# Fitting a helical minibinder to a DUF6879 protein

Target sequence: MELISAETRDELFDTFEFEALHLELRDHYATGGGEADKFAAWKAGKPWDEAEYREWMRPWCDKLRAATSSGRVYRDAKLVSEPLSDYHRWGYPLAGMLFEAGQQVRFVPRRLVSTIALPGNDCWVFDRKTVVFNVFNGADDVVERQRYTEPEVVGFCLAAFEAVWELGIPQPEYKPG

Starting binder sequence: SEEEEEIAELREEIEELIDEMRATDDPAERKALRRELYEVAKELQRRLSPEETIELYTIYAEFLSDEDASR

Predicted structure:
Amino acid sequence: MELISAETRDELFDTFEFEALHLELRDHYATGGGEADKFAAWKAGKPWDEAEYREWMRPWCDKLRAATSSGRVYRDAKLVSEPLSDYHRWGYPLAGMLFEAGQQVRFVPRRLVSTIALPGNDCWVFDRKTVVFNVFNGADDVVERQRYTEPEVVGFCLAAFEAVWELGIPQPEYKPG
Amino acid sequence: SEEEEEIAELREEIEELIDEMRATDDPAERKALRRELYEVAKELQRRLSPEETIELYTIYAEFLSDEDASR
């Protein structure tokens, strides 16, 4: 296990060859900066503005389009409790923009995964050989990133991801209710 | 059984790809073979239990480590 910075983790997005998998386990994540402002405004009743959000998301969506057009794959499995938290309800149309940009996004109702062995923390798996866990504190902030290349950890996370993925509902087909 | 035959075929395909990767010095050919290995390993995993998945990626990771040390 190796502790890594956010910058070191971000380098993996530029260097992976085949596939980046993201397993998201939580109903709530702390928001900061411009994300916090948008989420707070939305919670206060501001309508969801597609043009505003498309421009805000454009740098990441452009990166996704470039990656997927070159044959690299992004898959995101979002475990959700139903009814959705405010965070996931706010994020649902944003996930749609990621899906349109080429990220494979599936929503996985938590009621379907009771018997699946899951890792304790959210993780990214790169090229089926590197795992990066995001460790959260009690205020939903990421406070540590742990890189693993040990095969037993990688294989465990891959087994968990694919089991969850198989039960997942593609974002356009998922109905938040 | 049919499932056992499919698993055996995929395992054999992985071994063949590893042999091809060891046989080539061409970086572009090696990259193409890595992509094929990735796809076959992914397909094999769909047929495996969680314990068998861990075993698969133990073999897969050991090959990649040996490849880095294969000089």
């Amino acid at each position: 296990m190796e502790l890594i910075s956010a910058e070191t983790r971000d380098e993996l997005f530029d260097t992976f060859e085949f596939e980046a998998l993201h397993l998201e386990l939580r109903d709530h994540y702390a928001t900061g900066g411009g994300e916090a402002d948008k989420f707070a405004a939305w919670k206060a009743g501001k309508p969801w503005d597609e043009a505003e959000y498309r421009e805000w998301m454009r740098p990441w969506c452009d990166k996704l389009r470039a990656a997927t057009s070159s044959g690299r794959v992004y898959r995101d499995a979002k475990l959700v409790s139903e009814p959705l938290s405010d965070y996931h309800r706010w994020g649902y149309p944003l996930a749609g923009m990621l899906f349109e940009a080429g990220q494979q996004v599936r929503f996985v109702p938590r009621r379907l995964v009771s018997t699946i062995a899951l890792p304790g923390n959210d993780c990214w798996v790169f090229d089926r050989k590197t795992v990066v866990f995001n460790v959260f504190n009690g205020a939903d902030d990421v406070v540590e990133r742990q890189r693993y290349t040990e095969p037993e950890v990688v294989g465990f996370c891959l087994a968990a991801f694919e089991a969850v993925w198989e039960l997942g509902i593609p974002q356009p087909e998922y109905k938040p209710g | 059984s049919e499932e056992e035959e499919e698993i055996a075929e995929l395992r054999e395909e992985i071994e063949e790809l590893i042999d091809e990767m060891r046989a080539t010095d061409d970086p572009a050919e090696r990259k193409a073979l890595r992509r094929e290995l990735y796809e076959v390993a992914k397909e094999l995993q769909r047929r495996l239990s969680p314990e068998e998945t861990i075993e698969l990626y133990t073999i897969y990771a050991e090959f990649l480590s040996d490849e880095d040390a294969s000089r």

The target was a DUF6879 domain-containing protein from Actinomycetota, or possibly one domain of it. The 71-residue minibinder met it with two helices. Binder helix 2 lay across target Glu17, Phe18, Glu19 and the loop residue Arg128. Binder helix 3 followed the target helix from Pro151 to Ala159 and also reached target Arg128 and Lys129.

All structures were computer models, and effects on binding were predicted from them rather than measured. Each trial edited the current lead, the best binder up to that point.

## Around target Arg128 and Phe18

Trial 1 combined Arg34Leu, Lys42Arg and Tyr57His. Binder Arg34 had formed a salt bridge with target Glu17 and touched Phe18, while binder Lys42 rested against target Arg128. Binder Tyr57 had hydrogen-bonded to that arginine and covered target Gly155 and Leu158. The result was a predicted loss, and the binder could not be placed reliably. Removing a charge pair and shrinking a central aromatic ring may both have contributed.

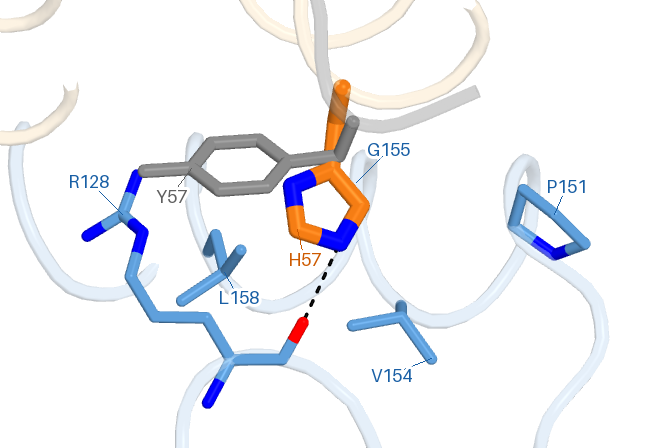
Tyr57His is shown with the old side chain in gray, the new one in orange, and target residues including Arg128, Gly155 and Leu158 in blue. Here and below, any dashes link polar atoms that lie close in one sampled model; the text counts only contacts that most of the models share.

Trial 2 made Ala41Glu, Arg46Lys and Ser65Gln, at positions with no lasting target contact. A predicted gain made this the current lead. Binder Glu41 formed a salt bridge with target Arg128, binder Gln65 grazed the target around Thr149 and Pro151, and binder Lys46 stayed free. Pairing an acid with the arginine was the likeliest benefit, though that edit was not tested alone.

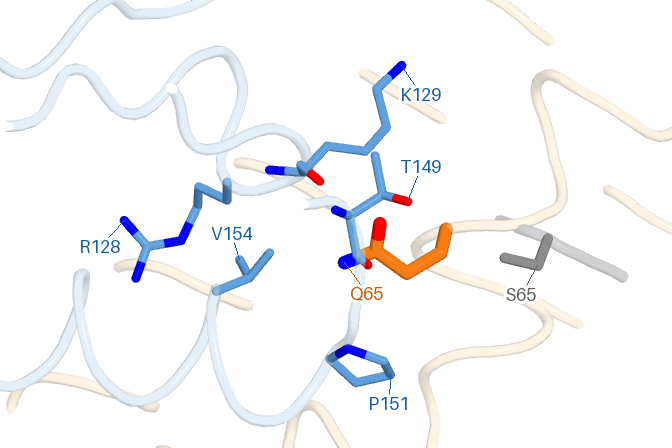
Ser65Gln appears near target Lys129, Thr149 and Pro151, with the old binder laid onto the new pose.

Trial 3 paired Glu3Arg, outside the interface on helix 1, with Arg34Gln, which replaced the partner of target Glu17 and Phe18. The models predicted a loss. Binder Gln34 still touched target Phe18 but made no salt bridge, the pose shifted, and binder Lys42 and Gln45 lost interactions with target Arg128. Either the missing charge pair or the charge reversal on helix 1 could have been responsible.

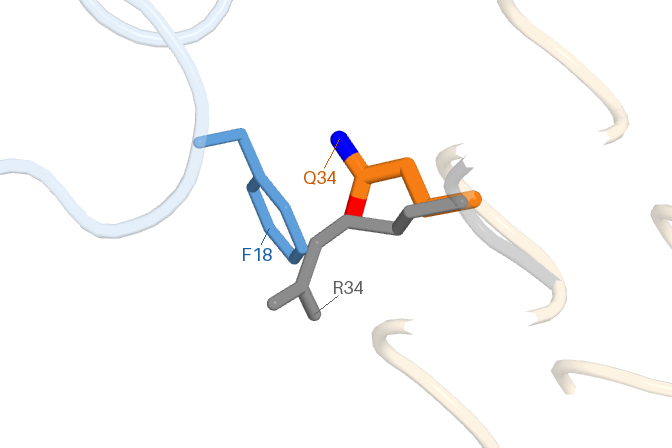
Arg34Gln is drawn beside target Phe18, with the old binder laid onto the new pose.

## Along the target helix and its neighbouring loops

Trial 4 brought together Arg35Met, Ile54Leu and Leu64Gly. Binder Arg35 had leaned on target Phe18, binder Ile54 had sat against target Glu152, Gly155 and Phe156, and binder Leu64 had brushed target Lys129. The predicted loss was large. No dependable pose emerged, so contacts could not explain it. Glycine may have destabilized helix 3, or leucine's different branching may have fitted poorly.

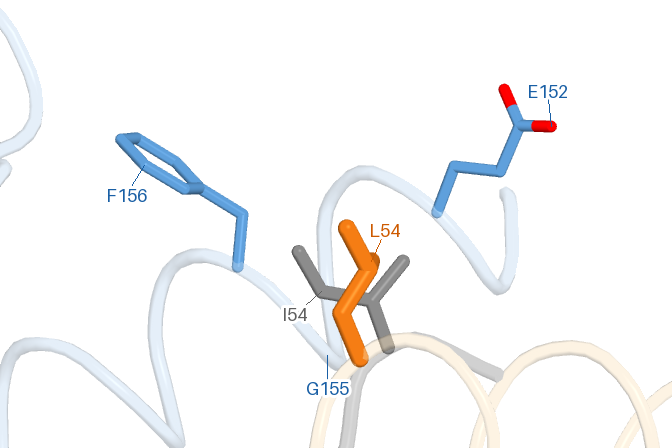
Ile54Leu is shown with target Glu152, Gly155 and Phe156.

Trial 5 tried Arg35Lys and Gln45Asn. Binder Arg35 had contacted target Phe18, while binder Gln45 had hydrogen-bonded to target Arg128 and the Leu158 backbone and touched Glu162. This brought a predicted loss. Neither new residue held a contact, the pose moved, and binder Ile54 slipped off target Glu152 and Gly155. Both edits preserved the general chemistry, so the shorter side chains probably lacked reach.

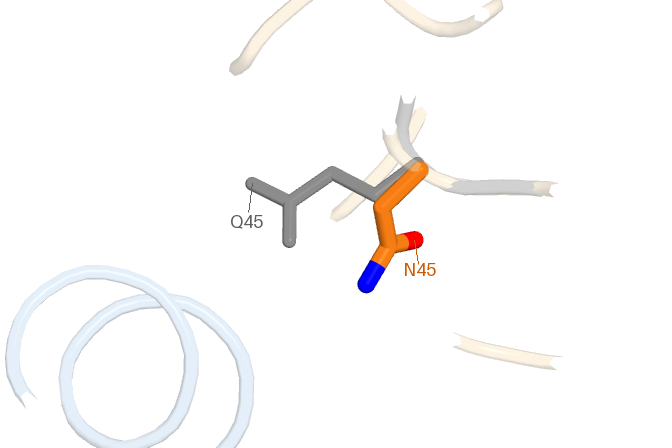
Gln45Asn is shown with the old binder laid onto the new pose and no target residue near enough to draw.

Trial 6 made the single edit Pro50Gln in helix 3, where the proline had only skimmed target Ala159. It gave a predicted gain and became the current lead. Binder Gln50 settled against target Ala117 and hydrogen-bonded to its backbone, while binder Ile54 and Tyr57 gained contact with target Ala159. This anchoring apparently outweighed the loss of two hydrogen bonds from binder Gln45 and of the contact between binder Tyr38 and target Phe18.

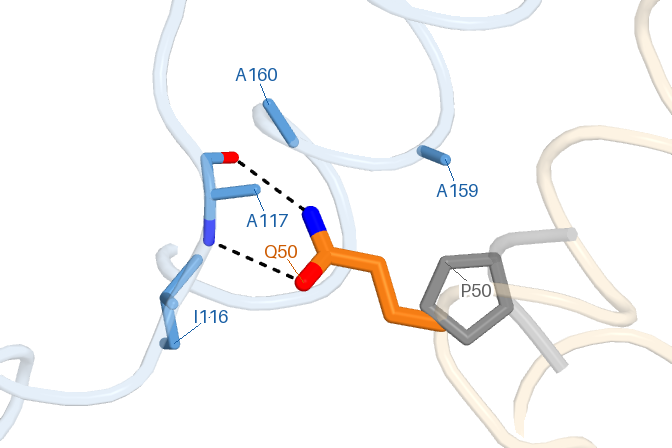
Pro50Gln appears among target Ile116, Ala117, Ala159 and Ala160.

## The surfaces at target Phe18 and Pro151

Trial 7 combined Arg34Gln with Glu62Arg. By then, binder Arg34 touched target Phe18 and hydrogen-bonded to the Asp127 backbone, and binder Glu62 lay against target Pro151. A gain was predicted, and both edits entered the current lead. Binder Arg62 added a salt bridge with target Glu152, and binder Gln34 stayed on target Phe18. Binder Tyr38 traded its hydrogen bond to target Glu19 for bonds with Asp127 and Arg128. A positive charge probably suited the acidic neighbour, and unlike in trial 3, binder position 34 had no salt bridge to lose.

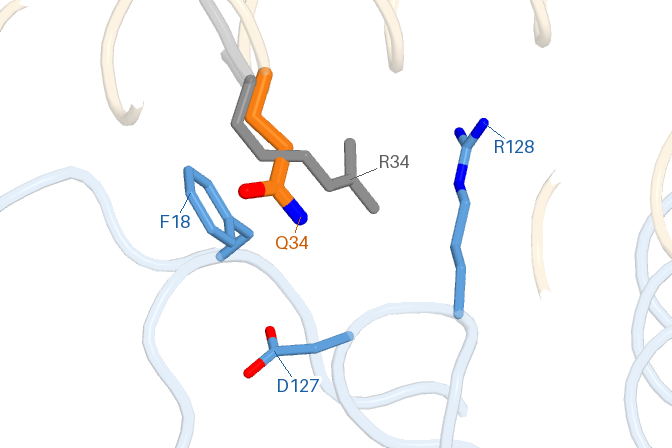
Arg34Gln is shown near target Phe18, Asp127 and Arg128.

Trial 8 introduced Lys31Leu and Gln65Met. Binder Lys31 had rested on target Phe18, and binder Gln65 had come to touch target Pro151 and hydrogen-bond to the Thr149 backbone. A large predicted loss followed. Binder Leu31 contacted target Glu17 and Phe18, while binder Met65 kept only target Pro151. These nonpolar side chains may have been ill suited to partly polar edges, but their effects could not be separated.

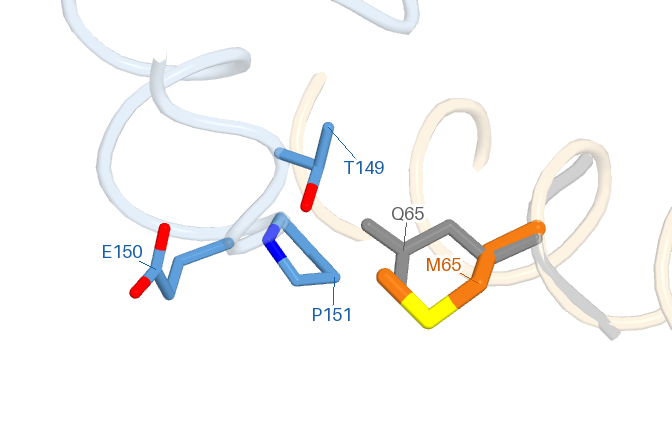
Gln65Met is drawn beside target Thr149, Glu150 and Pro151.

Trial 9 made Ile54Glu and Ala61Glu. Binder Ile54 had nestled against target Phe156 and Ala159, and binder Ala61 against target Pro151 and Val154. The prediction was a large loss, with no trustworthy pose. Burying two carboxylates against nonpolar surface was probably costly, especially on an already acidic target helix.

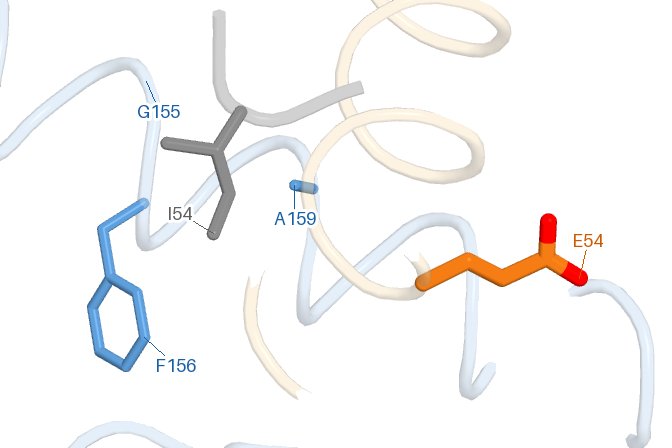
Ile54Glu appears with target Gly155, Phe156 and Ala159, with the variant laid onto the earlier pose.

Trial 10 combined Lys31His, Thr53Ile and Asp68Val. Binder Lys31 had touched target Phe18, binder Thr53 had touched target Ala159, and binder Asp68 had formed a salt bridge with target Lys129. Together the edits produced a large predicted loss. Binder His31 moved to target Thr68 and Gly71, binder Ile53 stayed on target Ala159, and binder Val68 held no contact. Binder Tyr38 also lost several interactions. The broken salt bridge and an altered seating of helix 2 were both plausible causes.

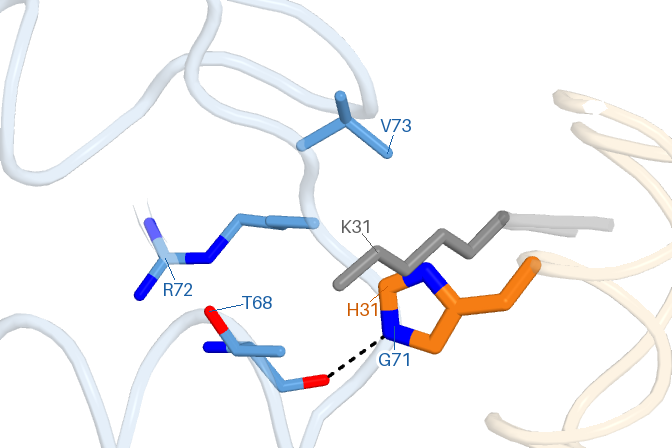
Lys31His is shown near target Thr68 and Gly71, with the old binder laid onto the new pose.

Trial 11 tested Thr58Leu alone, where the threonine had lain against target Pro151 and Glu152. The outcome was a predicted loss. Leucine kept both partners, and binder Tyr60 gained contact with target Arg128, so the contacts offered no explanation. A small polar residue may simply have sat better beside the glutamate.

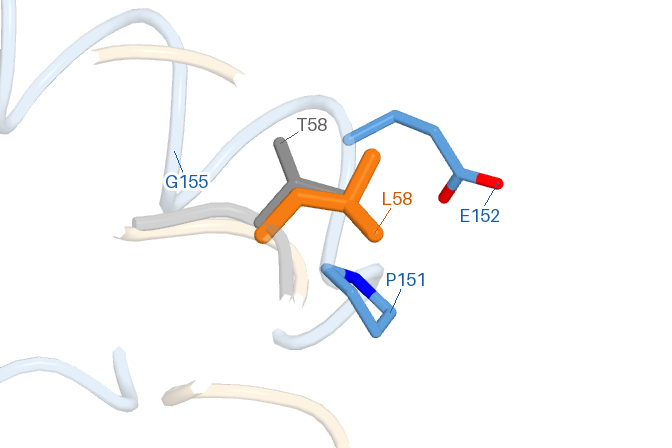
Thr58Leu is drawn with target Pro151, Glu152 and Gly155.

## The middle of binder helix 2 and the interface rim

Trial 12 paired Tyr38Phe with Gln65Ala. Binder Tyr38 had contacted target Phe18, Glu19, Asp127 and Arg128, with hydrogen bonds to the last two, and binder Gln65 had engaged target Thr149 and Pro151. Predicted binding was essentially unchanged, and the current lead stayed. Binder Phe38 kept the packing but lost the bond to the target Asp127 backbone, while binder Ala65 lost contact. Neither side-chain hydrogen bond seemed essential, suggesting that trial 8 had involved more than a missing bond.

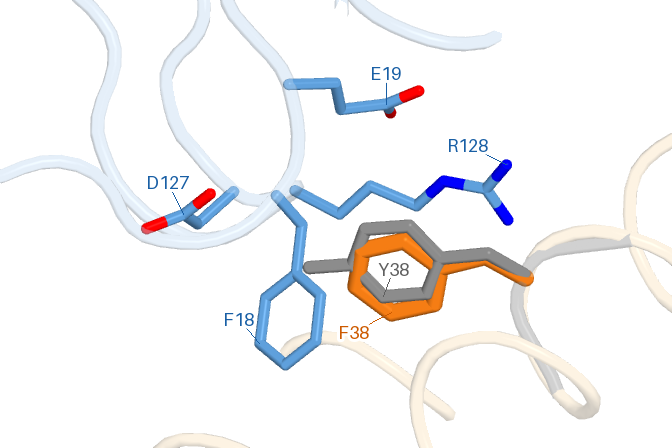
Tyr38Phe appears among target Phe18, Glu19, Asp127 and Arg128.

Trial 13 made Tyr38Met and Lys42Gln. Binder Tyr38 had the contacts just described, and binder Lys42 sat near another positive charge, target Arg75. The pair yielded a predicted gain and became the current lead. Binder Met38 still lay against target Phe18, Glu19 and Arg128, and its backbone kept the hydrogen bond to that arginine. Binder Gln42 only brushed the target. Relief of charge repulsion was a reasonable explanation, although the flexible methionine may also have helped.

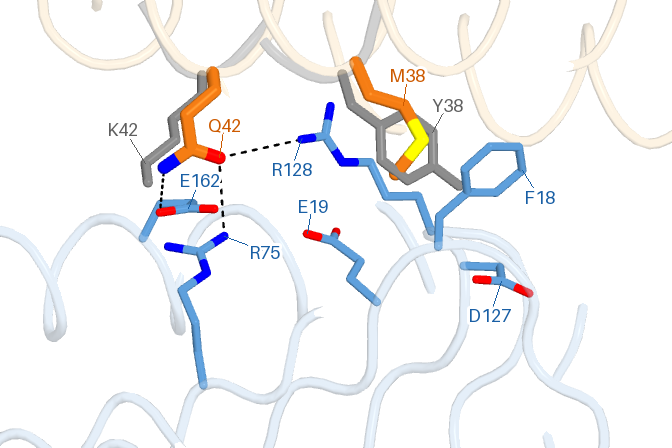
Tyr38Met and Lys42Gln are shown with target residues including Phe18, Glu19, Arg75 and Arg128.

Trial 14 tried Gln34Met and Gln42Tyr. Binder Gln34 had touched target Phe18, and binder Gln42 had grazed target Arg75, Arg128 and Glu162. No clear gain or loss was predicted, so neither edit was kept. Binder Met34 remained on target Phe18, while binder Tyr42 met target Glu162 and hydrogen-bonded to Glu166. These new contacts may have done little more than replace water.

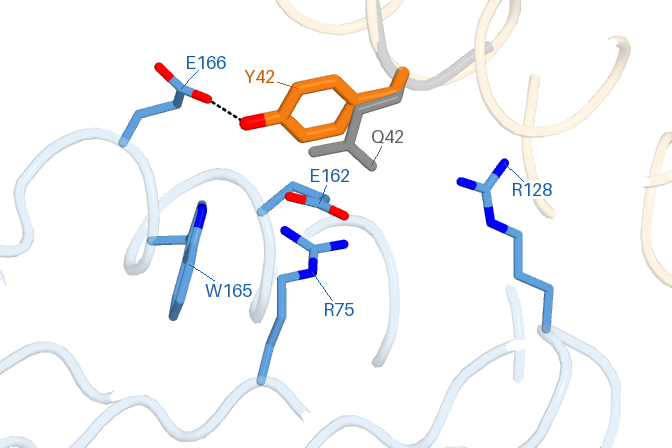
Gln42Tyr is drawn near target Arg75, Glu162, Trp165 and Glu166.

Trial 15 combined Gln50Gly and Gln65Arg. The two glutamines had hydrogen-bonded to the backbones of target Ala117 and Thr149, respectively. The models returned a large predicted loss. Binder Gly50 made no lasting contact, binder Arg65 retained only target Pro151, and binder Tyr57 came away from target Arg128. Glycine may have both removed an anchor and loosened the helix. Since alanine had been tolerated at binder position 65, any harm from arginine probably came from its size or charge.

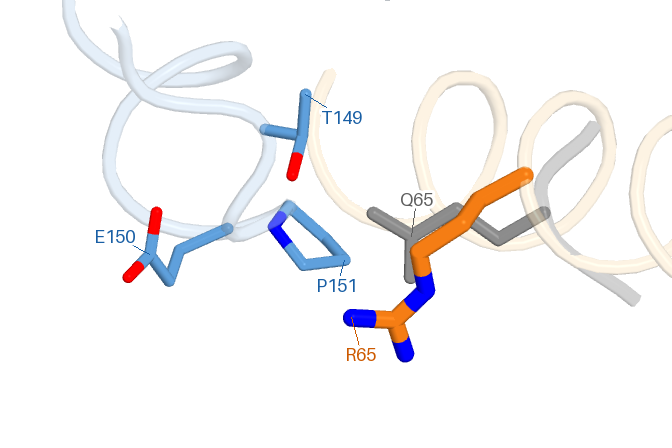
Gln65Arg appears beside target Thr149, Glu150 and Pro151.

## The whole interface

The best design was the one from trial 13: SEEEEEIAELREEIEELIDEMRATDDPAERKALQRELMEVEQELQKRLSQEETIELYTIYARFLQDEDASR

It carried Arg34Gln, Tyr38Met, Ala41Glu, Lys42Gln, Arg46Lys, Pro50Gln, Glu62Arg and Ser65Gln. Its interface was modelled with confidence, and its predicted gain over the start was large.

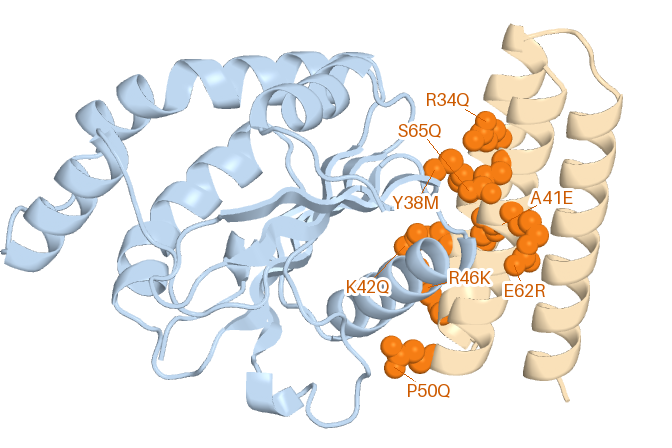
The final complex shows the target in pale blue and the binder in pale orange, with side chains changed from the start as orange spheres.

The predictions favored a nonpolar centre on binder helix 3, with Ile54, Tyr57 and Ala61 covering the target helix from Pro151 to Ala159. Around it they favored complementary charges: binder Glu41 with target Arg128, binder Arg62 with target Glu152, and binder Asp68 with target Lys129. Binder Gln50, reaching the target Ala117 backbone, was the only gain traced to a single edit. On helix 2, long side chains at binder positions 31, 34, 35 and 38 surrounded target Phe18, with methionine or an aromatic ring acceptable at 38. An uncharged residue appeared to suit binder position 42, beside target Arg75.

The predictions disfavored leucine at binder position 58. They also went against binders with acids at 54 and 61, glycine in helix 3, shorter side chains at 35 and 45, or methionine or arginine at 65, although each of these warnings came from edits made in combination.